Target, a type II toxin-antitoxin system HicB family antitoxin from Bacteroidota: MAKNTLQKESNSISLNVQVALFQEDGIWVAYCPALEVSSYGDDEHDAKNAFEEAIGIFLSETERKGTLEKYLLKLGWQLQQKPKPMYNQPHRSLQQNRRLLKKSPRIYNERIAIPVA

Starting antibody Fv, numbered sequentially along each chain: VH: EVQLVESGGGLVQPGGSLRLSCAASGFTKYYGSFHWVRQAPGKGLEWVASIRILSLETSYADSVKGRFTISADTSKNTAYLQMNSLRAEDTAVYYCAREEREYTDNGRKTITGYWGQGTLVTVSS VL: DIQMTQSPSSLSASVGDRVTITCRASQSINKYLAWYQQKPGKAPKLLIYSASTLYSGVPSRFSGSRSGTDFTLTISSLQPEDFATYYCQQSYSSPRTFGQGTKVEIK

Predicted structure:
């Protein structure tokens, strides 16, 4: 079972999150419960690309501003110090979102690595 | 100003190796994809490989799988194509192209709108 | 792999002619079809994406349409600068594939 994780490395941020893809009212939606990020597209491909755009900007900007950790903690992410420091989100899984599961979404893992200075 | 500049082309013996670079300027470093597309002399366009900038997920044409490796250094906004075990049929102009989301009259859309000038690779004994 | 069959391979036309180029996908590619124009010694230039959407700065005489797996590029009134080779490309699945090209020549 994939987990929602974020790890800060010396030169990058690595993110692994579950994303739900579904159609609602003729629009494709990519939704990440762990981060409360939604994106929209004309089709599945566009929605996934929009999601990557949104997450890339979010991670880069919150890291630059020093607000990333505050946002993660607000959403209930927890820092696990051992064996390596890693944030995880145990409470906002796709499996626990009954309304979302009723939409019969396609679920995929998004793995993202962005450079940081 | 948006620009893609390829480099690293040249003459190489069959079985040899070359590394191509594609330096991007004026593009975001946060998302998008780099693509390599080649064109043999007098022939059509052939997509070769792509890499997504954030996930580093790669894809390859069957004709180059196992021989070519695409990579990216997102901190330098640069993509690379490592070409090994080169063959005569790999002779081509190699273009770098950038796919990203752009503003359009119909909202933000994923478009491969930017191309470099190409770099020539000649594989000849 | 998805094959893109482009026709014709070449055509001769005069300035002012209506030109139609077709591209057929070997399987469904939804709307993930682009049209490119290429002049000798130059990189390809994007004309149409998502089957029918005009890229920024492209003249309105260019249009694209889709019927199932058949795609059409139309130039409503050919201009001198439109003599070039045209390629379709699908981006629905890897490997992304081009049609073989259509050369539009002066009659």
């Amino acid at each position: 079972m994939a987990k929602n994780t974020l790890q800060k490395e010396s030169n990058s941020i690595s993110l692994n999150v579950q994303v739900a893809l579904f159609q609602e009212d003729g629009i494709w939606v990519a939704y990440c419960p762990a981060l409360e990020v939604s994106s929209y597209g004309d089709d599945e491909h566009d929605a996934k690309n929009a999601f990557e755009e949104a997450i890339g900007i979010f991670l880069s900007e919150t890291e630059r501003k020093g607000t990333l950790e505050k946002y993660l903690l607000k959403l209930g992410w927890q820092l696990q110090q051992k064996p390596k420091p890693m944030y995880n989100q145990p409470h906002r899984s796709l499996q626990q979102n009954r309304r979302l599961l009723k939409k019969s979404p396609r679920i995929y893992n998004e793995r993202i690595a962005i450079p940081v200075a | 100003e948006v620009q893609l500049v390829e480099s690293g082309g040249g003459l190489v013996q069959p079985g040899g190796s070359l590394r191509l670079s594609c330096a991007a300027s004026g593009f975001t470093k946060y998302y998008g994809s780099f693509h390599w597309v080649r064109q043999a002399p007098g022939k059509g366009l052939e997509w070769v490989a792509s890499i997504r900038i954030l996930s580093l997920e790669t894809s390859y044409a069957d004709s180059v799988k196992g021989r070519f490796t695409i990579s990216a250094d997102t901190s330098k906004n640069t993509a690379y194509l490592q070409m090994n075990s080169l063959r005569a049929e790999d002779t081509a102009v190699y273009y770098c192209a950038r796919e990203e989301r752009e503003y359009t009259d119909n909202g933000r859309k994923t478009i491969t709108g930017y191309w470099g000038q190409g770099t020539l690779v000649t594989v000849s004994s | 792999d998805i094959q893109m069959t482009q026709s014709p391979s070449s055509l001769s036309a005069s300035v002012g002619d209506r030109v139609t180029i077709t591209c057929r996908a070997s399987q469904s590619i939804n709307k993930y079809l682009a049209w490119y124009q290429q002049k000798p010694g130059k990189a390809p230039k994007l004309l149409i994406y998502s089957a029918s959407t005009l890229y920024s700065g492209v003249p309105s005489r260019f249009s694209g349409s889709r019927s199932g797996t058949d795609f059409t590029l139309t130039i409503s009134s050919l201009q001198p600068e439109d003599f070039a080779t045209y390629y379709c490309q699908q981006s629905y699945s890897s490997p992304r594939t081009f049609g073989q090209g259509t050369k539009v020549e002066i009659k």

All structures and binding changes described here were computed, and none was observed experimentally.

## Mutant 1

Heavy-chain Y31->K/R52->S replaced a CDR-H1 tyrosine that packed against and hydrogen-bonded to target E53, and a CDR-H2 arginine that bonded to target N49 and E52. The predicted outcome was a loss of binding. No reliable pose emerged, leaving the loss of ring packing and of the E52 salt bridge as possible causes.

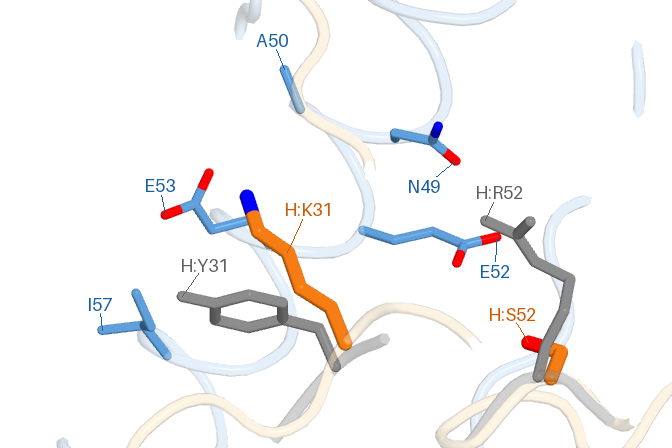
Heavy-chain Y31->K/R52->S is overlaid on the earlier pose near target N49, E52 and E53, with old side chains gray, new ones orange and target residues blue. Here and below, any dashes link polar atoms that lie close in one sampled model; the discussion ignores those that don't recur across predictions.

## Mutant 2

In heavy-chain R52->Y/L54->W/T110->Q, R52 had paired with target E52, and T110 of CDR-H3 had hydrogen-bonded to target N49. L54 had packed against target E52, G56 and I112 and made a backbone hydrogen bond to A113. Predicted affinity fell relative to the starting design. The pose was uncertain, but lost charge and added bulk could both have contributed.

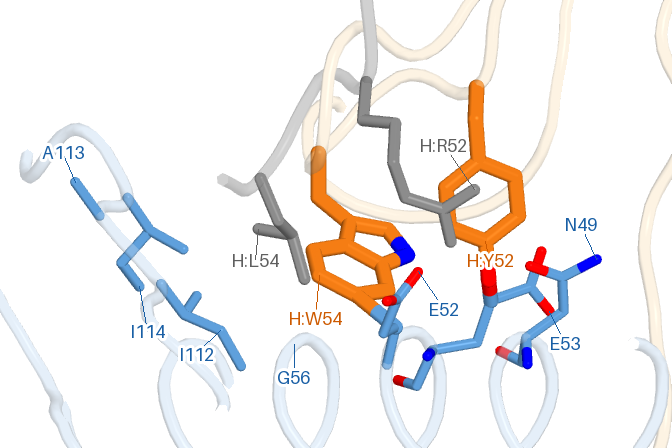
Heavy-chain L54->W/R52->Y is shown with target E52, G56, I112 and A113.

## Mutant 3

Heavy-chain T28->N/I53->P/D105->P changed one position in each heavy-chain CDR; only I53 had reached the target, grazing A113. This mutant was predicted to bind more tightly and became the best design so far. P53 still grazed A113 and the others made no stable contact, so contacts did not explain the gain. The prolines may have stiffened their loops, and removing aspartate may have suited the acidic target surface.

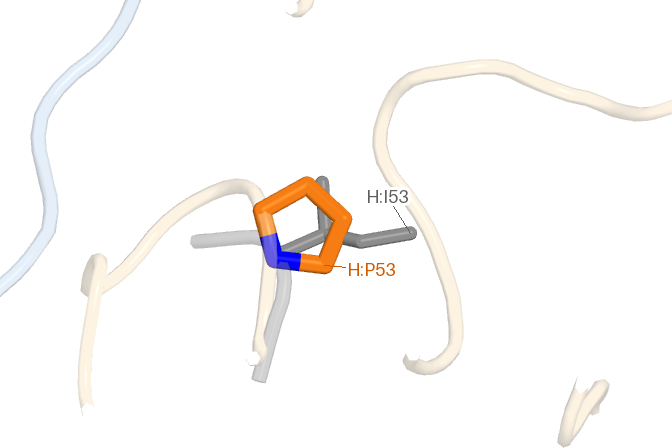
Heavy-chain I53->P is shown, with no target residue close enough to draw.

## Mutant 4

Light-chain S91->T/Y92->W altered CDR-L3, where S91 had brushed target H45 and Y92 had no stable contact. The binder was expected to bind much less avidly and could not be placed reliably. Both side chains grew, but the sparse original contacts did not explain so large a loss.

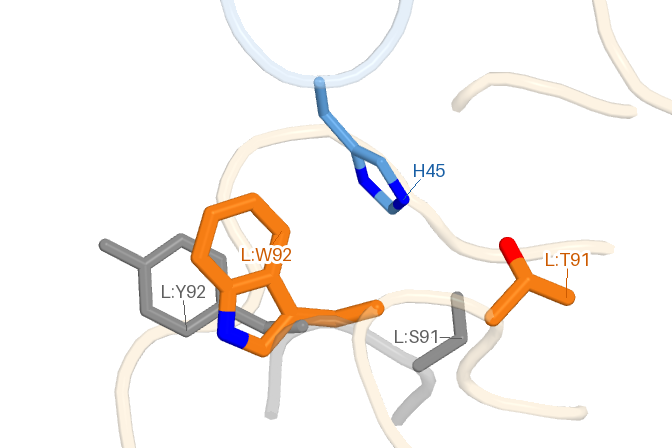
Light-chain S91->T/Y92->W is shown with target H45.

## Mutant 5

Heavy-chain R108->K/T110->R changed the CDR-H3 residues that formed a salt bridge with target E53 and a hydrogen bond with target N49, respectively. The mutant was modelled as a far worse binder than the best design so far, with no dependable pose. Added positive charge was evidently not sufficient: lysine may not have reproduced arginine's geometry, or R110 may have been too long.

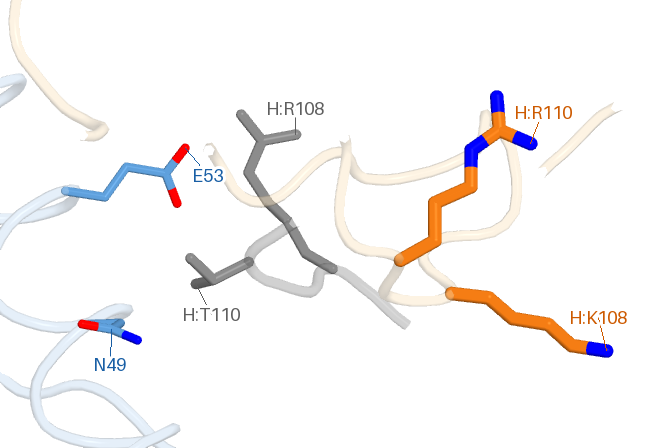
Heavy-chain R108->K/T110->R is overlaid on the earlier pose near target N49 and E53.

## Mutant 6

Heavy-chain R52->K/L54->I/S55->D altered CDR-H2. R52 had paired with target E52, L54 had contacted target G56 and I112 through I114, and S55 had skimmed target R111 through A113. The computed outcome was a large loss, and the pose was unresolved. A shorter cation, a beta-branched residue beside the target strand, or an acid near target E52 and E110 could each have been responsible.

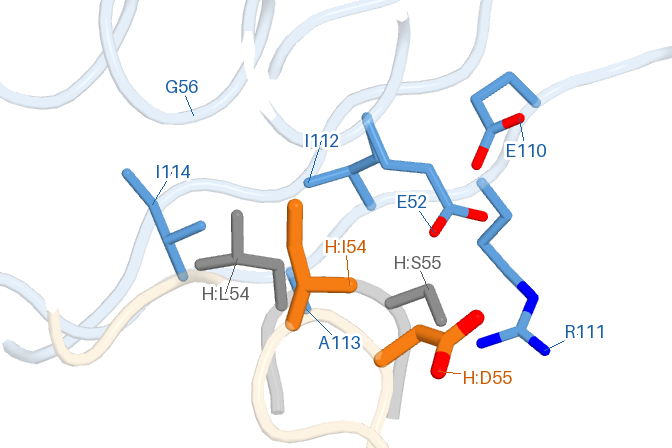
Heavy-chain L54->I/S55->D is shown with target E52, G56 and E110 through I114.

## Mutant 7

Heavy-chain R101->Q/T110->N was combined with light-chain P95->V. R101 of CDR-H3 had formed salt bridges with target D46 and E53 and packed against A50; T110 had bonded to target N49, and P95 had no stable contact. Predicted affinity fell sharply, and no credible pose remained. Neutralizing R101 was a plausible cause, although it was not isolated.

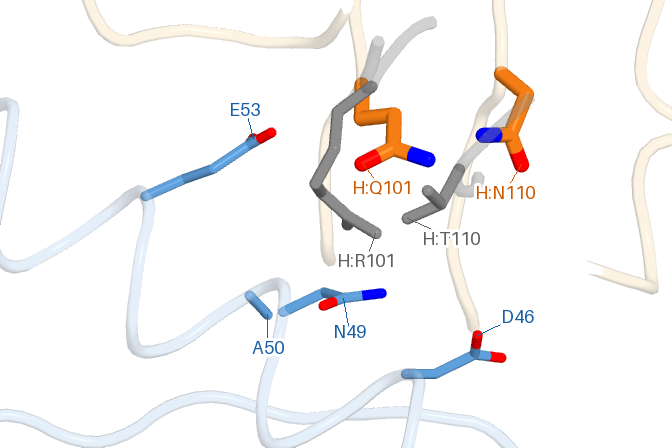
Heavy-chain R101->Q/T110->N is shown with target D46, N49, A50 and E53.

## Mutant 8

Heavy-chain R108->P and light-chain S91->R replaced a salt-bridge partner of target E53 and a serine lightly touching target H45. The mutant was predicted to bind far more loosely, without a reliable pose. Proline could not retain the salt bridge and may have distorted CDR-H3, while arginine may have crowded the small serine's site.

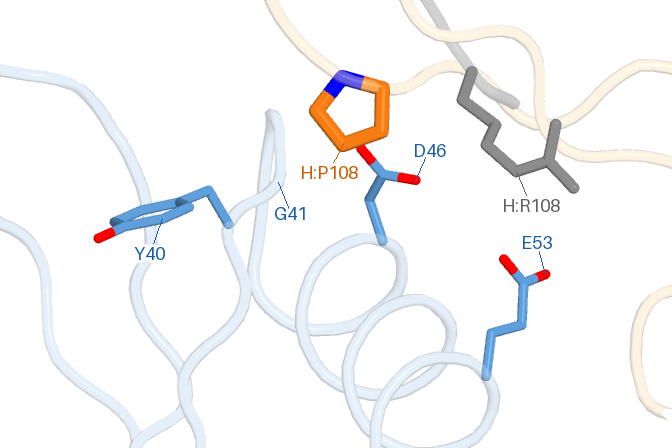
Heavy-chain R108->P is shown with target Y40, G41, D46 and E53.

## Mutant 9

Heavy-chain R52->N/R101->H and light-chain K31->H, in CDR-L1, replaced residues paired with target E52, D46/E53 and D43, respectively. The binder was expected to bind much less avidly, and its placement was uncertain. Asparagine and largely neutral histidine probably could not sustain these salt bridges.

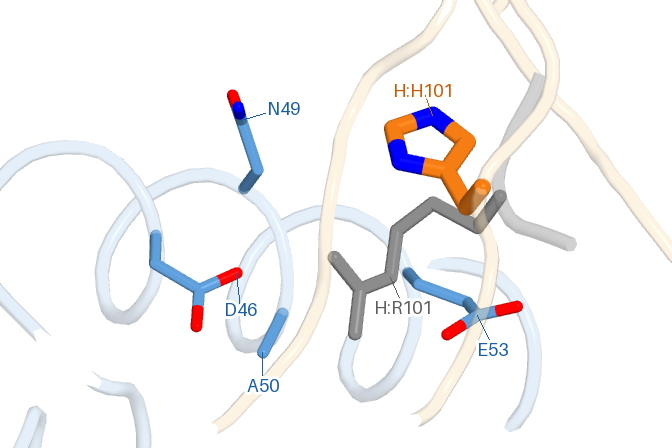
Heavy-chain R101->H is overlaid on the earlier pose near target D46, N49, A50 and E53.

## Mutant 10

Heavy-chain R52->D/R108->Y exchanged arginines paired with target E52 and E53. This was a far worse binder in the prediction, with no trustworthy pose. Both salt bridges were forfeited, and aspartate may also have repelled target E52.

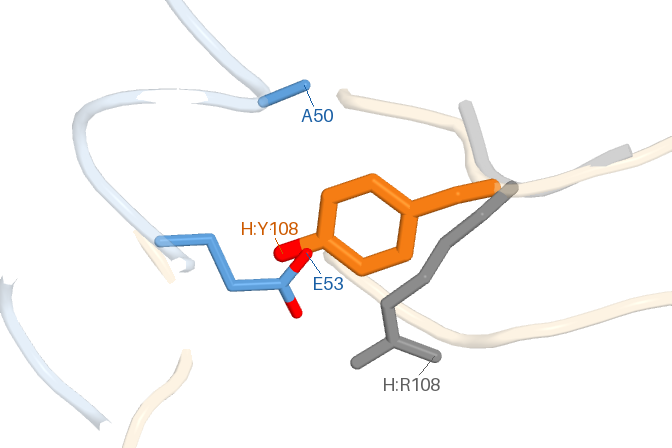
Heavy-chain R108->Y is overlaid on the earlier pose near target A50 and E53.

## Mutant 11

Heavy-chain R52->N/K109->N accompanied light-chain K31->R. R52 had paired with target E52, K109 of CDR-H3 with target D42 and D46, and K31 with target D43. The predicted outcome was a large loss, with the pose undetermined. Retaining the light-chain charge apparently did not offset the neutralized heavy-chain positions.

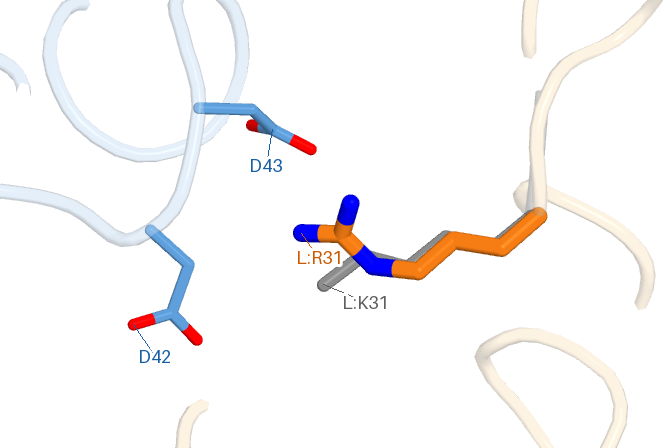
Light-chain K31->R is overlaid on the earlier pose near target D42 and D43.

## Mutant 12

Heavy-chain S33->A and light-chain T53->N/Y92->W changed CDR-H1, CDR-L2 and CDR-L3 residues without stable target contacts. Predicted affinity rose, and this became the best design so far.

The new residues made no stable contact either, but the pose shifted. Heavy-chain E99 gained packing and a hydrogen bond with target H45, heavy-chain Y30 exchanged packing on target S60 for E53, and heavy-chain R101 lost target D46 and A50. The benefit was presumably indirect. Tolerance of W92 here suggested that light-chain S91->T, alone or in combination, had harmed mutant 4.

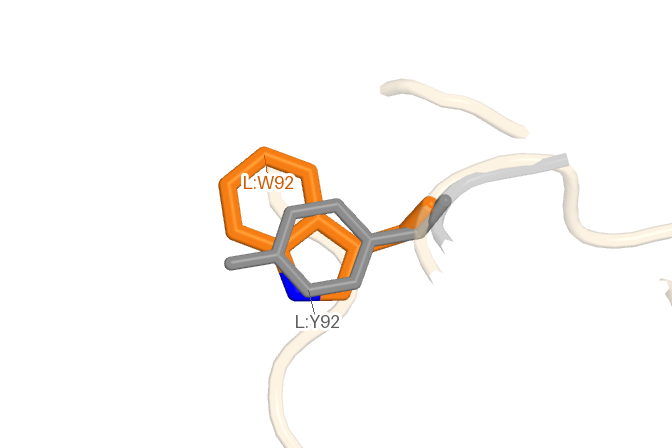
Light-chain Y92->W is shown with the old binder overlaid on the new pose and no target residue close enough to draw.

## Mutant 13

Heavy-chain Y31->N/E99->Y replaced a ring packed against target N49, A50 and E53, and a CDR-H3 glutamate hydrogen-bonded to target H45 and N49. The mutant was predicted to bind much more loosely and had no reliable placement. Asparagine probably covered less of the helix, while tyrosine may have disrupted the glutamate's polar contacts.

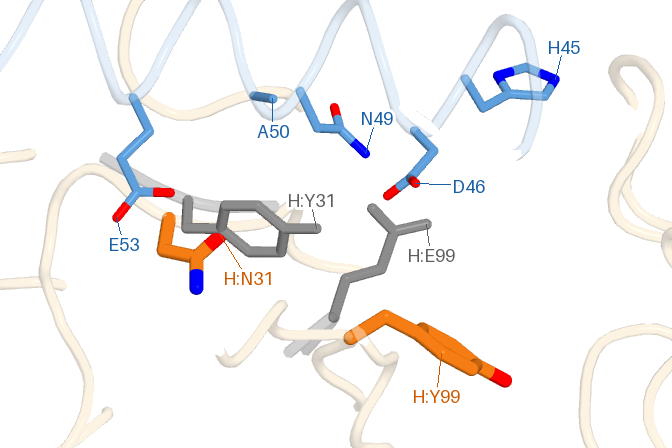
Heavy-chain Y31->N/E99->Y is shown with target H45, N49, A50 and E53.

## Mutant 14

Heavy-chain S55->P/R101->I changed a serine grazing target E52 and E110 through I112, and an arginine paired with target E53. The binder was expected to bind far less avidly, and no convincing pose was found. Loss of the R101 charge again offered an explanation, though proline could also have strained CDR-H2.

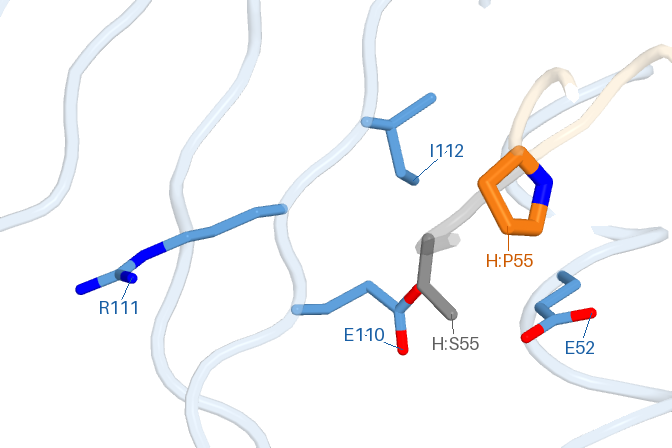
Heavy-chain S55->P is shown with target E52, E110, R111 and I112.

## Mutant 15

In heavy-chain Y30->N/S55->K/K109->Y, Y30 of CDR-H1 had packed against target E53, G56 and I57. S55 had grazed target E52 and E110 through I112, and K109 had paired with target D43 and D46. The mutant was modelled as about as good a binder as the best design so far and was not carried forward.

In a shifted pose, N30 touched target G56 and hydrogen-bonded to S60, while K55 packed against target E52 and formed a salt bridge with E110. Y109 had no stable contact, and heavy-chain R52 lost its hydrogen bond to target N49. Gains and losses may have cancelled.

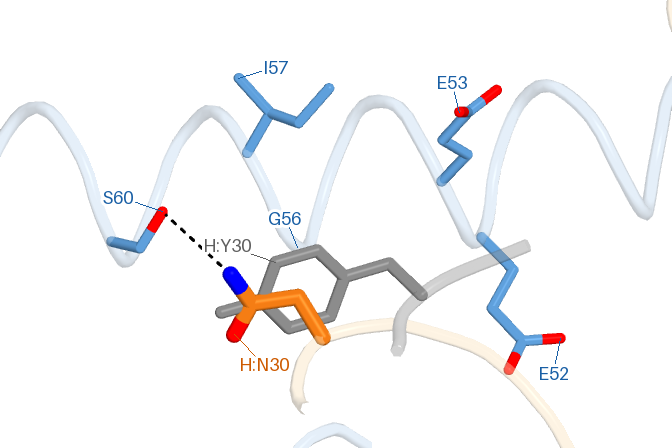
Heavy-chain Y30->N is shown with target E53, G56, I57 and S60.

## Mutant 16

Heavy-chain Y103->K/N106->S changed CDR-H3 residues lacking stable target contacts. The predicted outcome was an improvement, making this the best design so far.

Neither new residue engaged the target steadily, but the pose moved. Heavy-chain N28 exchanged its hydrogen bond to target E53 for bonds to S60 and the G56 backbone, and heavy-chain K29 paired with target E63. Heavy-chain Y30 lost packing on target E53 and G56. Altered loop shape or long-range attraction to the acidic surface may have helped.

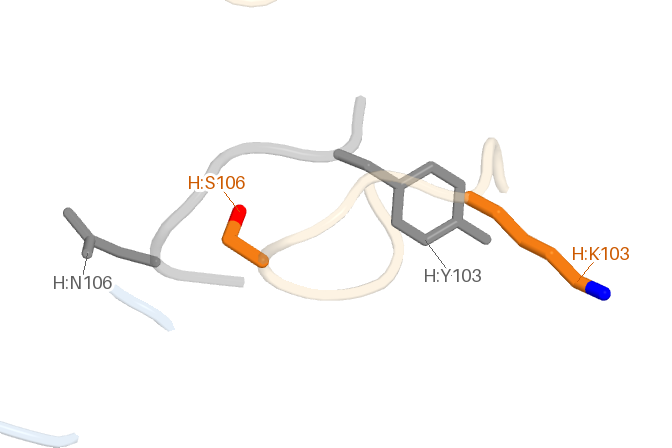
Heavy-chain Y103->K/N106->S is shown, with no target residue close enough to draw.

## Mutant 17

Heavy-chain L54->F was combined with light-chain K31->R. L54 had packed against target E52, I55 and I112 and bonded to the A113 backbone; K31 had only brushed target D42. Predicted affinity fell, and the substitutions were not retained.

F54 kept the target I112 and A113 contacts and gained I114, but lost E52 and I55. R31 had no stable contact. Heavy-chain Y30 and Y31 gained contacts, whereas heavy-chain N28 and K29 lost their bonds to target G56, S60 and E63. The larger ring may have fitted less well between helix and strand.

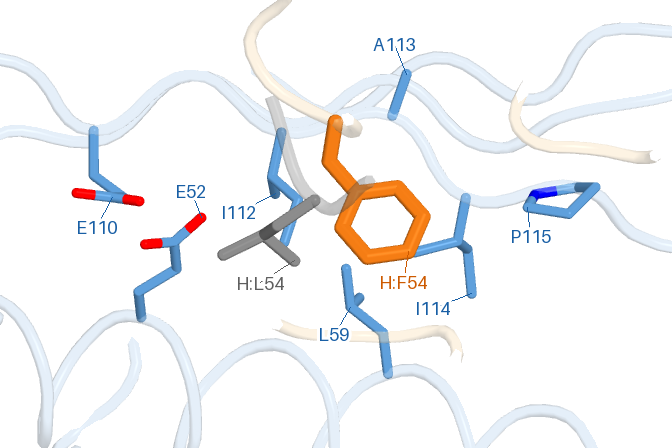
Heavy-chain L54->F is shown with target E52, L59, I112, A113 and I114.

## Final design and target preferences

The best design overall was mutant 16: VH: EVQLVESGGGLVQPGGSLRLSCAASGFNKYYGAFHWVRQAPGKGLEWVASIRPLSLETSYADSVKGRFTISADTSKNTAYLQMNSLRAEDTAVYYCAREEREKTPSGRKTITGYWGQGTLVTVSS VL: DIQMTQSPSSLSASVGDRVTITCRASQSINKYLAWYQQKPGKAPKLLIYSASNLYSGVPSRFSGSRSGTDFTLTISSLQPEDFATYYCQQSWSSPRTFGQGTKVEIK

It carried heavy-chain T28->N/S33->A/I53->P/Y103->K/D105->P/N106->S and light-chain T53->N/Y92->W. It was predicted to bind far better than the starting design, with moderate confidence in the interface.

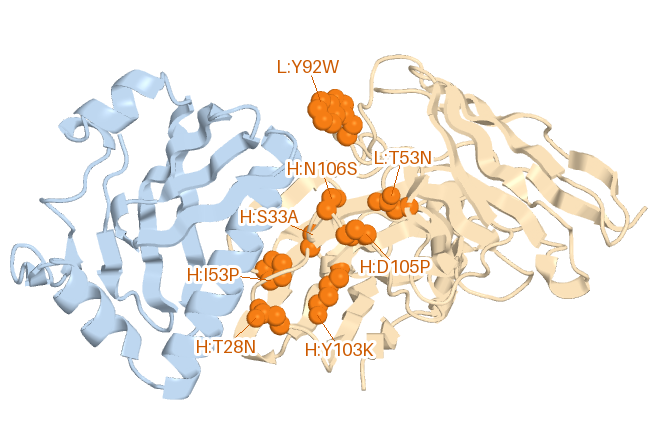
The final complex is shown with the target pale blue, the binder pale orange and side chains differing from the start as orange spheres.

The predictions favored positive side chains facing the target's acids: heavy-chain R52 at E52, R101 and R108 at E53, K29 at E63, and K109 at D42 and D46. Every mutant replacing one of these arginines lost predicted affinity, even with lysine, though always alongside other substitutions. K109 appeared more replaceable.

They also favored leucine at heavy-chain 54, packed against target I55 and I112 with its backbone bonded to A113, and a small residue at heavy-chain 110 beside target N49. Tyrosines supplied further packing: heavy-chain Y31 on target E53, heavy-chain Y30 on L59 and P115, and light-chain Y32 on D43 and H45. Heavy-chain N28 added hydrogen bonds to target G56 and S60.

The changes to avoid, judging from these combined substitutions, were removing the central arginines or heavy-chain Y31, introducing acids into CDR-H2, and enlarging heavy-chain 54 or 110 or light-chain 91. Predicted gains came from loop positions with little or no direct contact, leaving the central contact residues unchanged.